A binder for this ACT domain-containing protein faces a mixed chemical problem. The site is built largely of strands, with aromatic and aliphatic side chains lying close to both acids and bases, so covering the greasy parts risks burying a charge without a partner.

The target sequence was: MKLKQISVFLENRKGRLKNAIHALSEAGINIRALSIADTSEFGILRMIVSDPELARRALEERNFVVRVNDVIAVEVPDEPGGLDGILGVLTDHDINVEYIYAFVEKKGEKAVVVIRTEDVDEGIRALEDAGIPVLSSDDILIL

The starting nanobody was: QVQLVESGGGLVQPGRSLRLSCAASGYISDDDIIAWYRQAPGKQRELVASIFVEEAITYADSVKGRFTISRDNGKNTVYLQMNSLKPEDTAVYYCNVQTKGYWGQGTQVTVSS

Numbering runs sequentially along each chain and follows no antibody scheme. All structures and outcomes were computed rather than measured, with each change in binding reflecting how a model judged the predicted interface.

The first variant, T58Y, replaced a CDR2 threonine that rested against target Phe42. Predicted binding was essentially unchanged, and the starting design remained the baseline. The complex could not be modelled reliably, so whether the new ring found a partner was unclear.

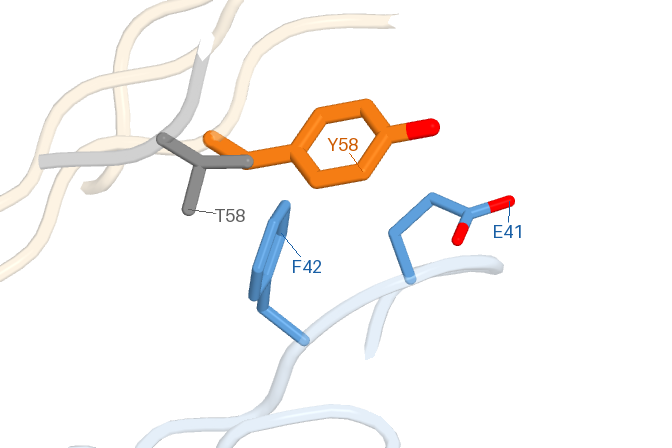
T58Y is shown near target Glu41 and Phe42, with the old side chain gray, the new one orange and target residues blue. Dashes in these pictures mark polar contacts in a single prediction; the text follows the consensus of the predictions, so the two can differ.

In D30E/D31N/S50P, the original Asp30 hydrogen-bonded to target Asn69, and Ser50 grazed target Phe42. Binder Asp31 formed a salt bridge with target Arg46, touched Asn69 and hydrogen-bonded to Tyr99. The combination was predicted to be deleterious. No dependable structure emerged, although removing the charge opposite Arg46 was a plausible cost.

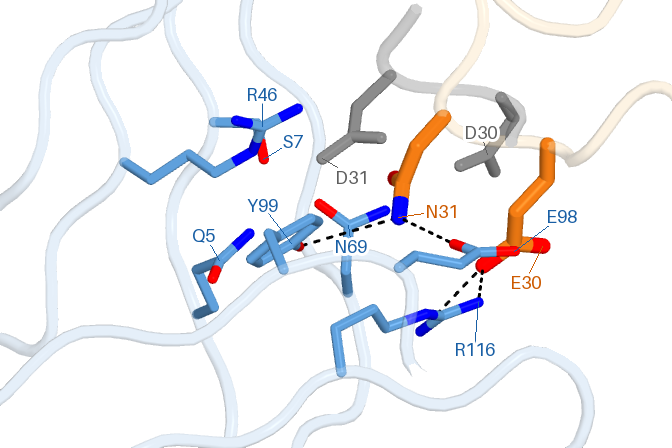
D31N and D30E are shown with target Arg46, Asn69, Tyr99 and Arg116.

D30S/D31P/S50M changed the same two aspartates and the serine beside target Phe42. Predicted affinity was lower, and the binding geometry was uncertain. Proline at 31 would remove the carboxylate and constrain CDR1, but its effect could not be separated from the others.

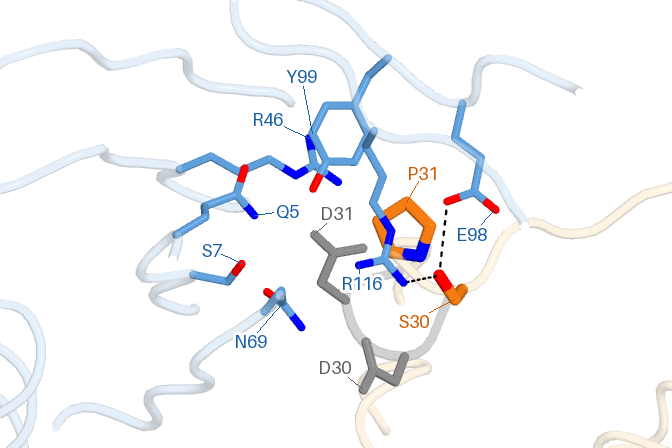
D31P and D30S appear near target Arg46, Asn69 and Tyr99.

D30N alone turned the aspartate bonded to target Asn69 into an amide. It was predicted to be neutral and was not kept. Asn30 preserved the hydrogen bond and leaned on target Arg67, suggesting that this position did not need a charge.

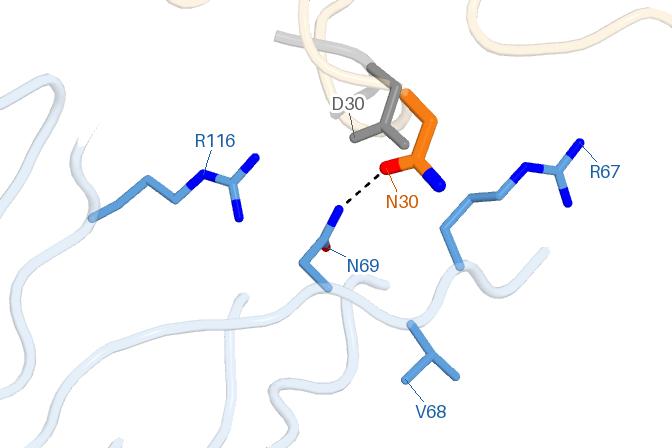
D30N is shown beside target Arg67, Val68, Asn69 and Arg116.

Y27F/D31N/I33L lay entirely in CDR1. Tyr27 had touched target Glu98 and Glu118 and hydrogen-bonded to Arg116, Asp31 had paired with target Arg46, and Ile33 had sat among target Phe9, Phe42 and Ile44. Predicted binding weakened, with no trustworthy placement of the nanobody. Loss of Asp31 was again a suspect, alongside the missing hydroxyl and the altered branching at 33.

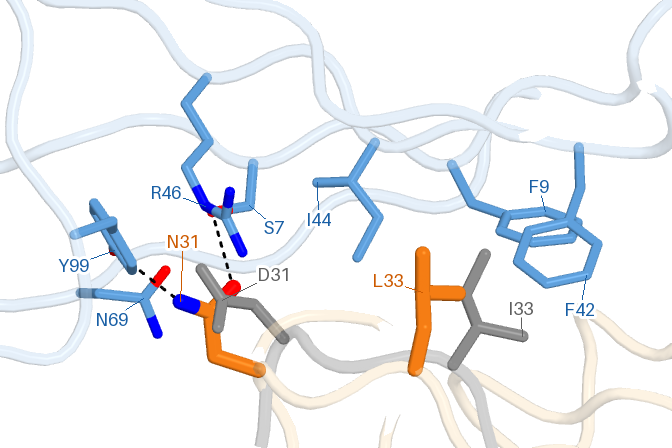
D31N and I33L are drawn with target Phe9, Phe42, Ile44 and Arg46.

I33E put a carboxylate in place of the isoleucine against target Phe9, Phe42 and Ile44. This mutation was expected to hurt. Its contacts could not be assigned, but stripping water from an acid in such hydrophobic surroundings was the likely penalty.

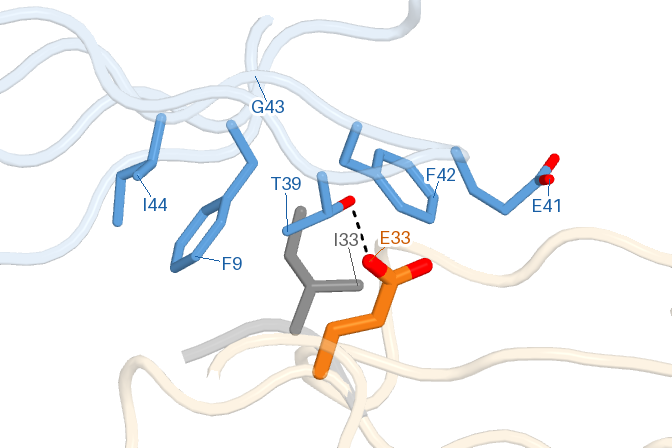
I33E is shown among target Phe9, Phe42 and Ile44.

V53A shortened a CDR2 valine lying against target Arg67. Predicted binding was stronger, and this became the baseline. Ala53 still touched Arg67. Elsewhere, binder Ser29 took over from Tyr27 in bonding to target Arg116, and binder Thr99 reached target Ile44. The smaller residue may have let the nanobody settle differently, since the local contact alone explained little.

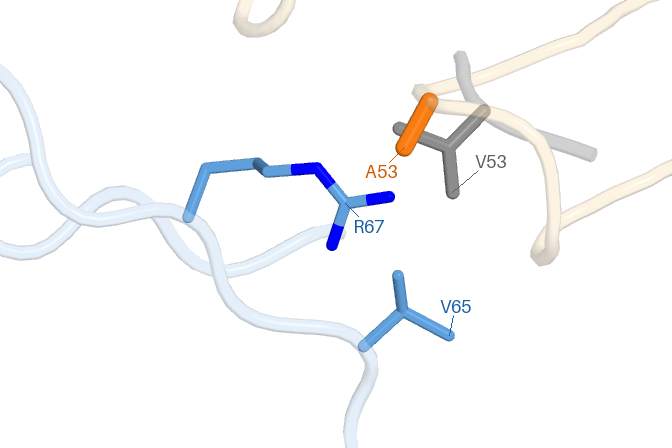
V53A appears next to target Val65 and Arg67.

S50P/A56G/T99I altered binder residues then touching target Phe42 (Ser50), Phe9 and Val65 (Ala56), and Ile44 (Thr99, in CDR3). The set was predicted to be beneficial and was carried forward. Pro50 stayed on Phe42, Gly56 made no lasting contact, and Ile99 spread across target Ala37, Asp38, Thr39 and Ile44. Binder Tyr27 also regained target Glu98 and Arg116. Broader packing by the isoleucine was an attractive explanation, though no variant isolated it.

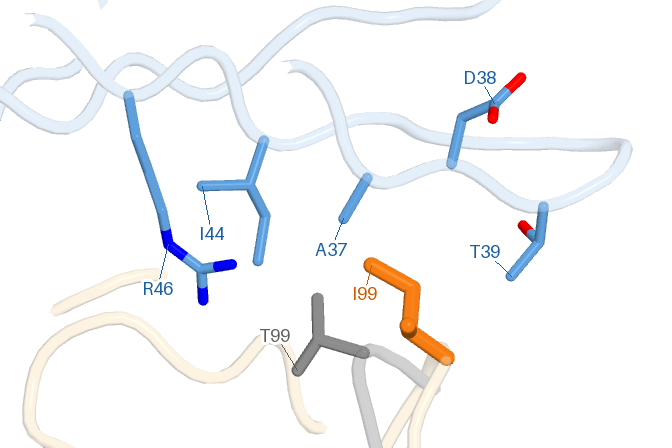
T99I is shown with target Ala37, Asp38, Thr39 and Ile44.

F52A removed a CDR2 ring that spanned target Ser7, Phe9, Val65, Val66 and Arg67. Predicted affinity fell. Ala52 touched Phe9 and made a backbone hydrogen bond to Arg67, but a methyl group probably could not replace the ring's broad coverage of the strands.

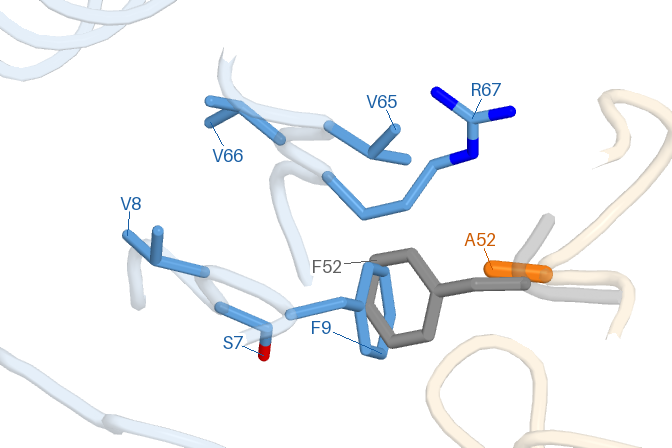
F52A is drawn against target Ser7, Phe9, Val65, Val66 and Arg67.

Q98G deleted a CDR3 side chain that lay on target Phe42. The mutation was expected to help and joined the baseline. Gly98 only brushed target Thr39 and Phe42, but binder Pro50 gained target Phe9, while binder Asp31 and Phe52 replaced Ile33 against target Ile44. Less bulk or a freer backbone may have allowed these neighbours to seat better.

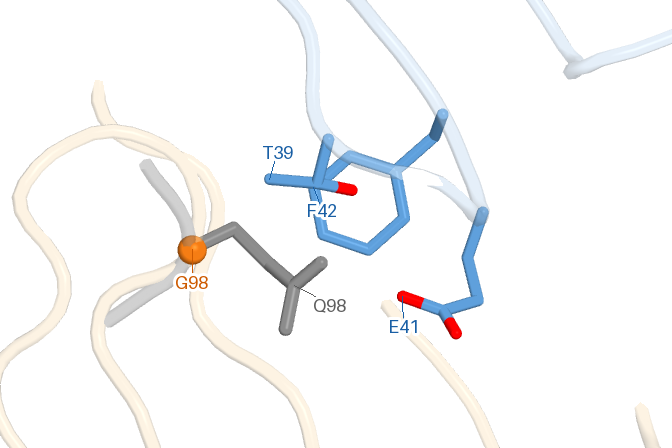
Q98G is shown near target Thr39, Glu41 and Phe42.

S29Y enlarged a CDR1 serine that scarcely reached target Glu98 and Arg116. Predicted binding stayed about level, so the baseline stood. Tyr29 lay across target Glu98, Arg116, Thr117 and Glu118, but binder Tyr27 let go of Glu98 and Arg116. One tyrosine had apparently substituted for the other.

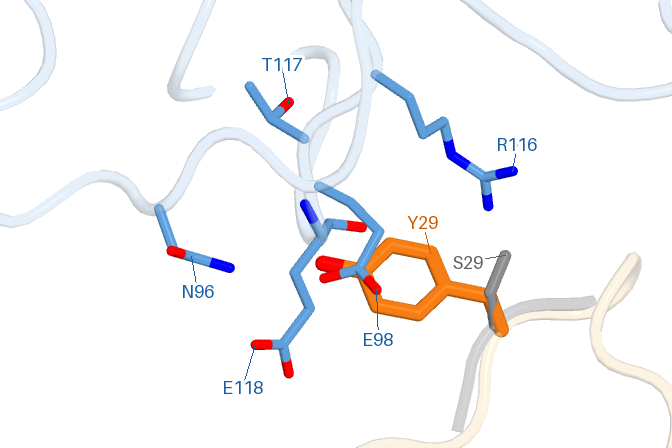
S29Y appears with target Glu98, Arg116, Thr117 and Glu118.

A53G/G98E/K100R changed the alanine on target Arg67, the glycine near target Thr39 and Phe42, and the CDR3 lysine paired with target Glu98. Together they were predicted to be deleterious. Gly53 hardly reached Arg67, the new glutamate lay on Phe42, and Arg100 found no stable partner. Framework Tyr37 also lost its hydrogen bond to target Glu41. Both the broken salt bridge and an acid against an aromatic ring could have contributed.

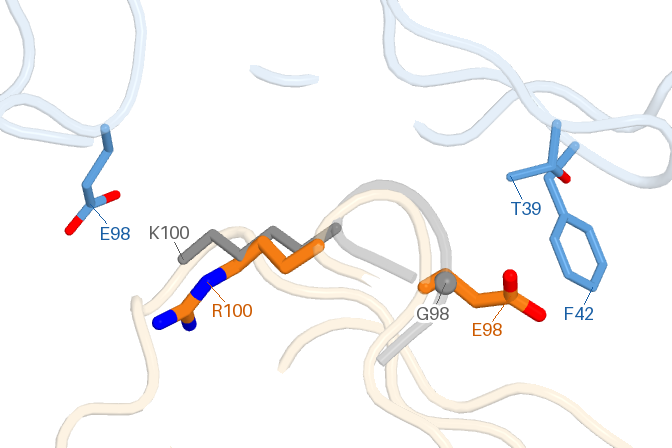
G98E and K100R are shown with target Thr39, Phe42 and Glu98.

S29Y/I34L/G56A revisited the serine near target Glu98 and Arg116, along with two binder residues that had no persistent target contact. Predicted affinity was higher, and all three mutations were kept. Tyr29 packed as before and now hydrogen-bonded to target Asn96, while binder Asp31 gained a salt bridge to target Arg116. Leu34 and Ala56 stayed off the target. Because S29Y alone had been neutral, one or both probably acted indirectly, perhaps by positioning the loops.

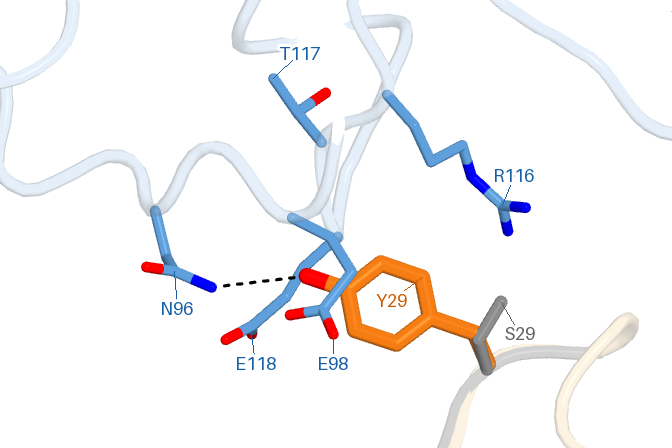
S29Y is drawn beside target Asn96, Glu98, Arg116 and Glu118.

Y29T/I57F/G98S replaced that tyrosine, a CDR2 isoleucine on target Phe9 and Val65, and the glycine by target Phe42. Predicted binding was weaker. Phe57 added target Glu11 and Ser98 rested on Phe42, but Thr29 merely skimmed target Arg116, and binder Asp31 lost its salt bridge to target Arg46. The CDR1 losses plausibly outweighed the added packing.

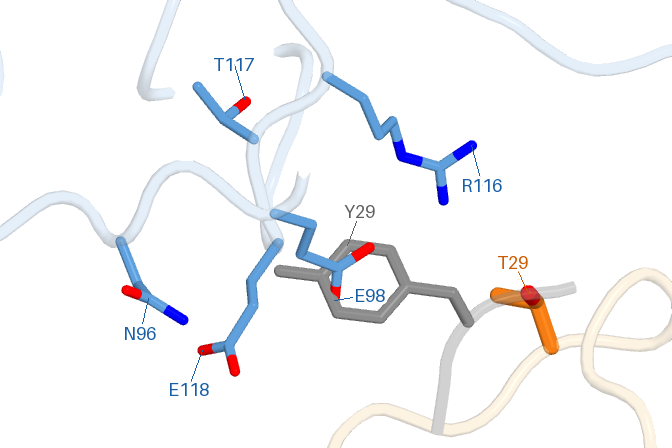
Y29T is shown near target Asn96, Glu98, Arg116 and Glu118.

F52R/E54D/I99T changed the ring lying across target Phe9, Ile44 and Val65, a CDR2 glutamate paired with target Arg67, and the isoleucine on target Ala37, Asp38 and Phe42. Predicted affinity dropped sharply, and no convincing arrangement was found. Arginine at 52 would bring positive charge onto a hydrophobic patch beside Arg67, though the other mutations may also have mattered.

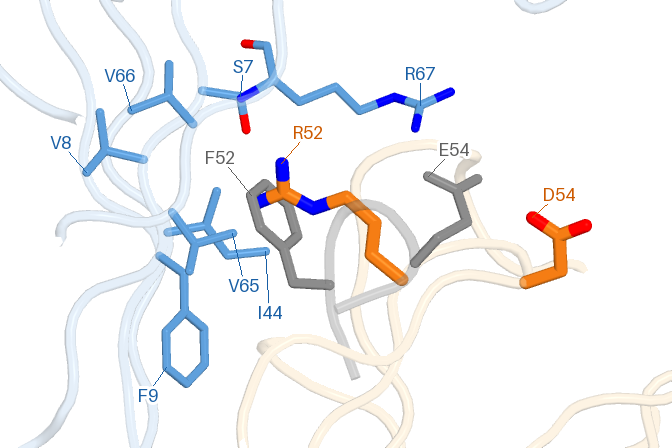
F52R and E54D appear with target Phe9, Ile44, Val65 and Arg67.

D30T/F52Y/E54R altered the same ring and glutamate, plus Asp30, which by then engaged target Asn69 and Arg116. This set was expected to hurt badly. Thr30 hydrogen-bonded to target Glu98 and Arg116. Tyr52 bonded to target Ser7 but left Phe9, Val65 and Val66, and Arg54 held no contact. Lost hydrophobic packing and the charge reversal near target Arg67 were likely causes.

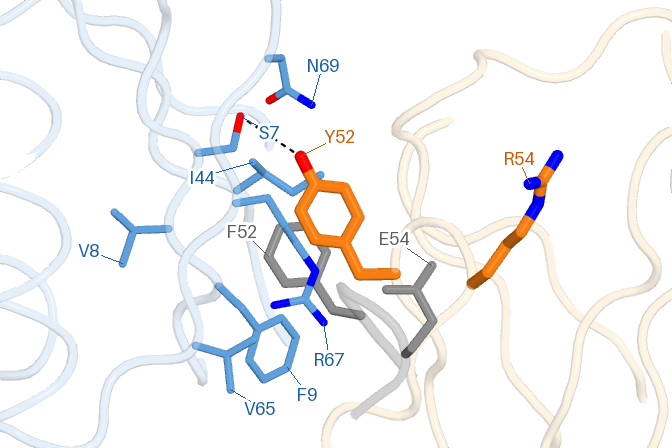
F52Y and E54R are shown with target Ser7, Phe9, Val65 and Arg67.

D30H/I33L/I99W replaced the aspartate at target Asn69 and Arg116, the isoleucine on target Phe9 and Phe42, and the isoleucine on target Ala37, Asp38 and Phe42. Predicted binding was far weaker, and the complex was too uncertain to interpret. Tryptophan may have been too bulky, but a lost charge or reshaped packing could also have been responsible.

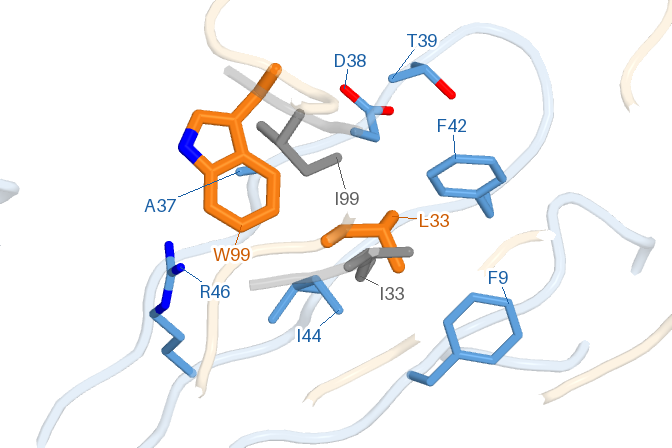
I99W and I33L are drawn among target Phe9, Ala37, Asp38 and Phe42.

The best design overall carried S29Y/I34L/S50P/V53A/Q98G/T99I, with position 56 back at alanine. Its interface was confidently modelled, and its predicted binding was far stronger than at the start.

Its sequence was: QVQLVESGGGLVQPGRSLRLSCAASGYIYDDDILAWYRQAPGKQRELVAPIFAEEAITYADSVKGRFTISRDNGKNTVYLQMNSLKPEDTAVYYCNVGIKGYWGQGTQVTVSS

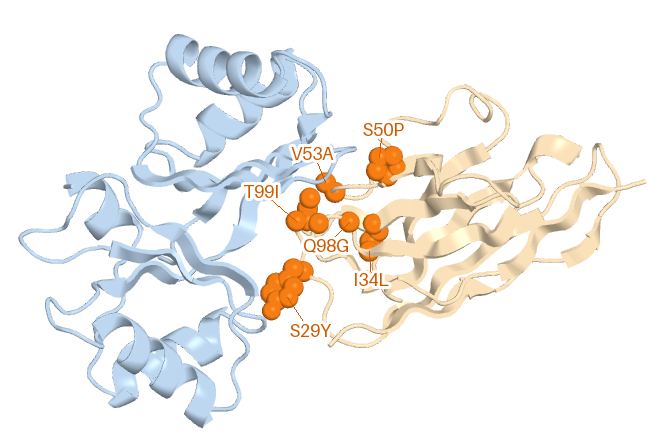
The final complex is shown with the target pale blue, the binder pale orange and side chains that differ from the start as orange spheres.

The predictions favored a hydrophobic centre with matched charges around it. Binder Phe52 supplied a broad ring over target Phe9, Ile44 and Val65, and Ile33 supplied aliphatic packing on target Phe9 and Phe42. Single mutations supported both choices. Binder Pro50, Ile57 and Ile99 extended this nonpolar surface, while small residues, Ala53 and Gly98, were preferred beside it.

At the rim, where the evidence came mostly from combined mutations, the predictions favored binder Asp31 facing target Arg46 and Arg116, Glu54 facing target Arg67, and Lys100 facing target Glu98. Binder Tyr29 covered target Arg116 to Glu118, with a predicted gain only alongside Leu34 and Ala56. They argued against putting charge in the hydrophobic centre or removing the ring at 52 and, less directly, against neutralizing Asp31, reversing the charge at 54 or crowding position 99.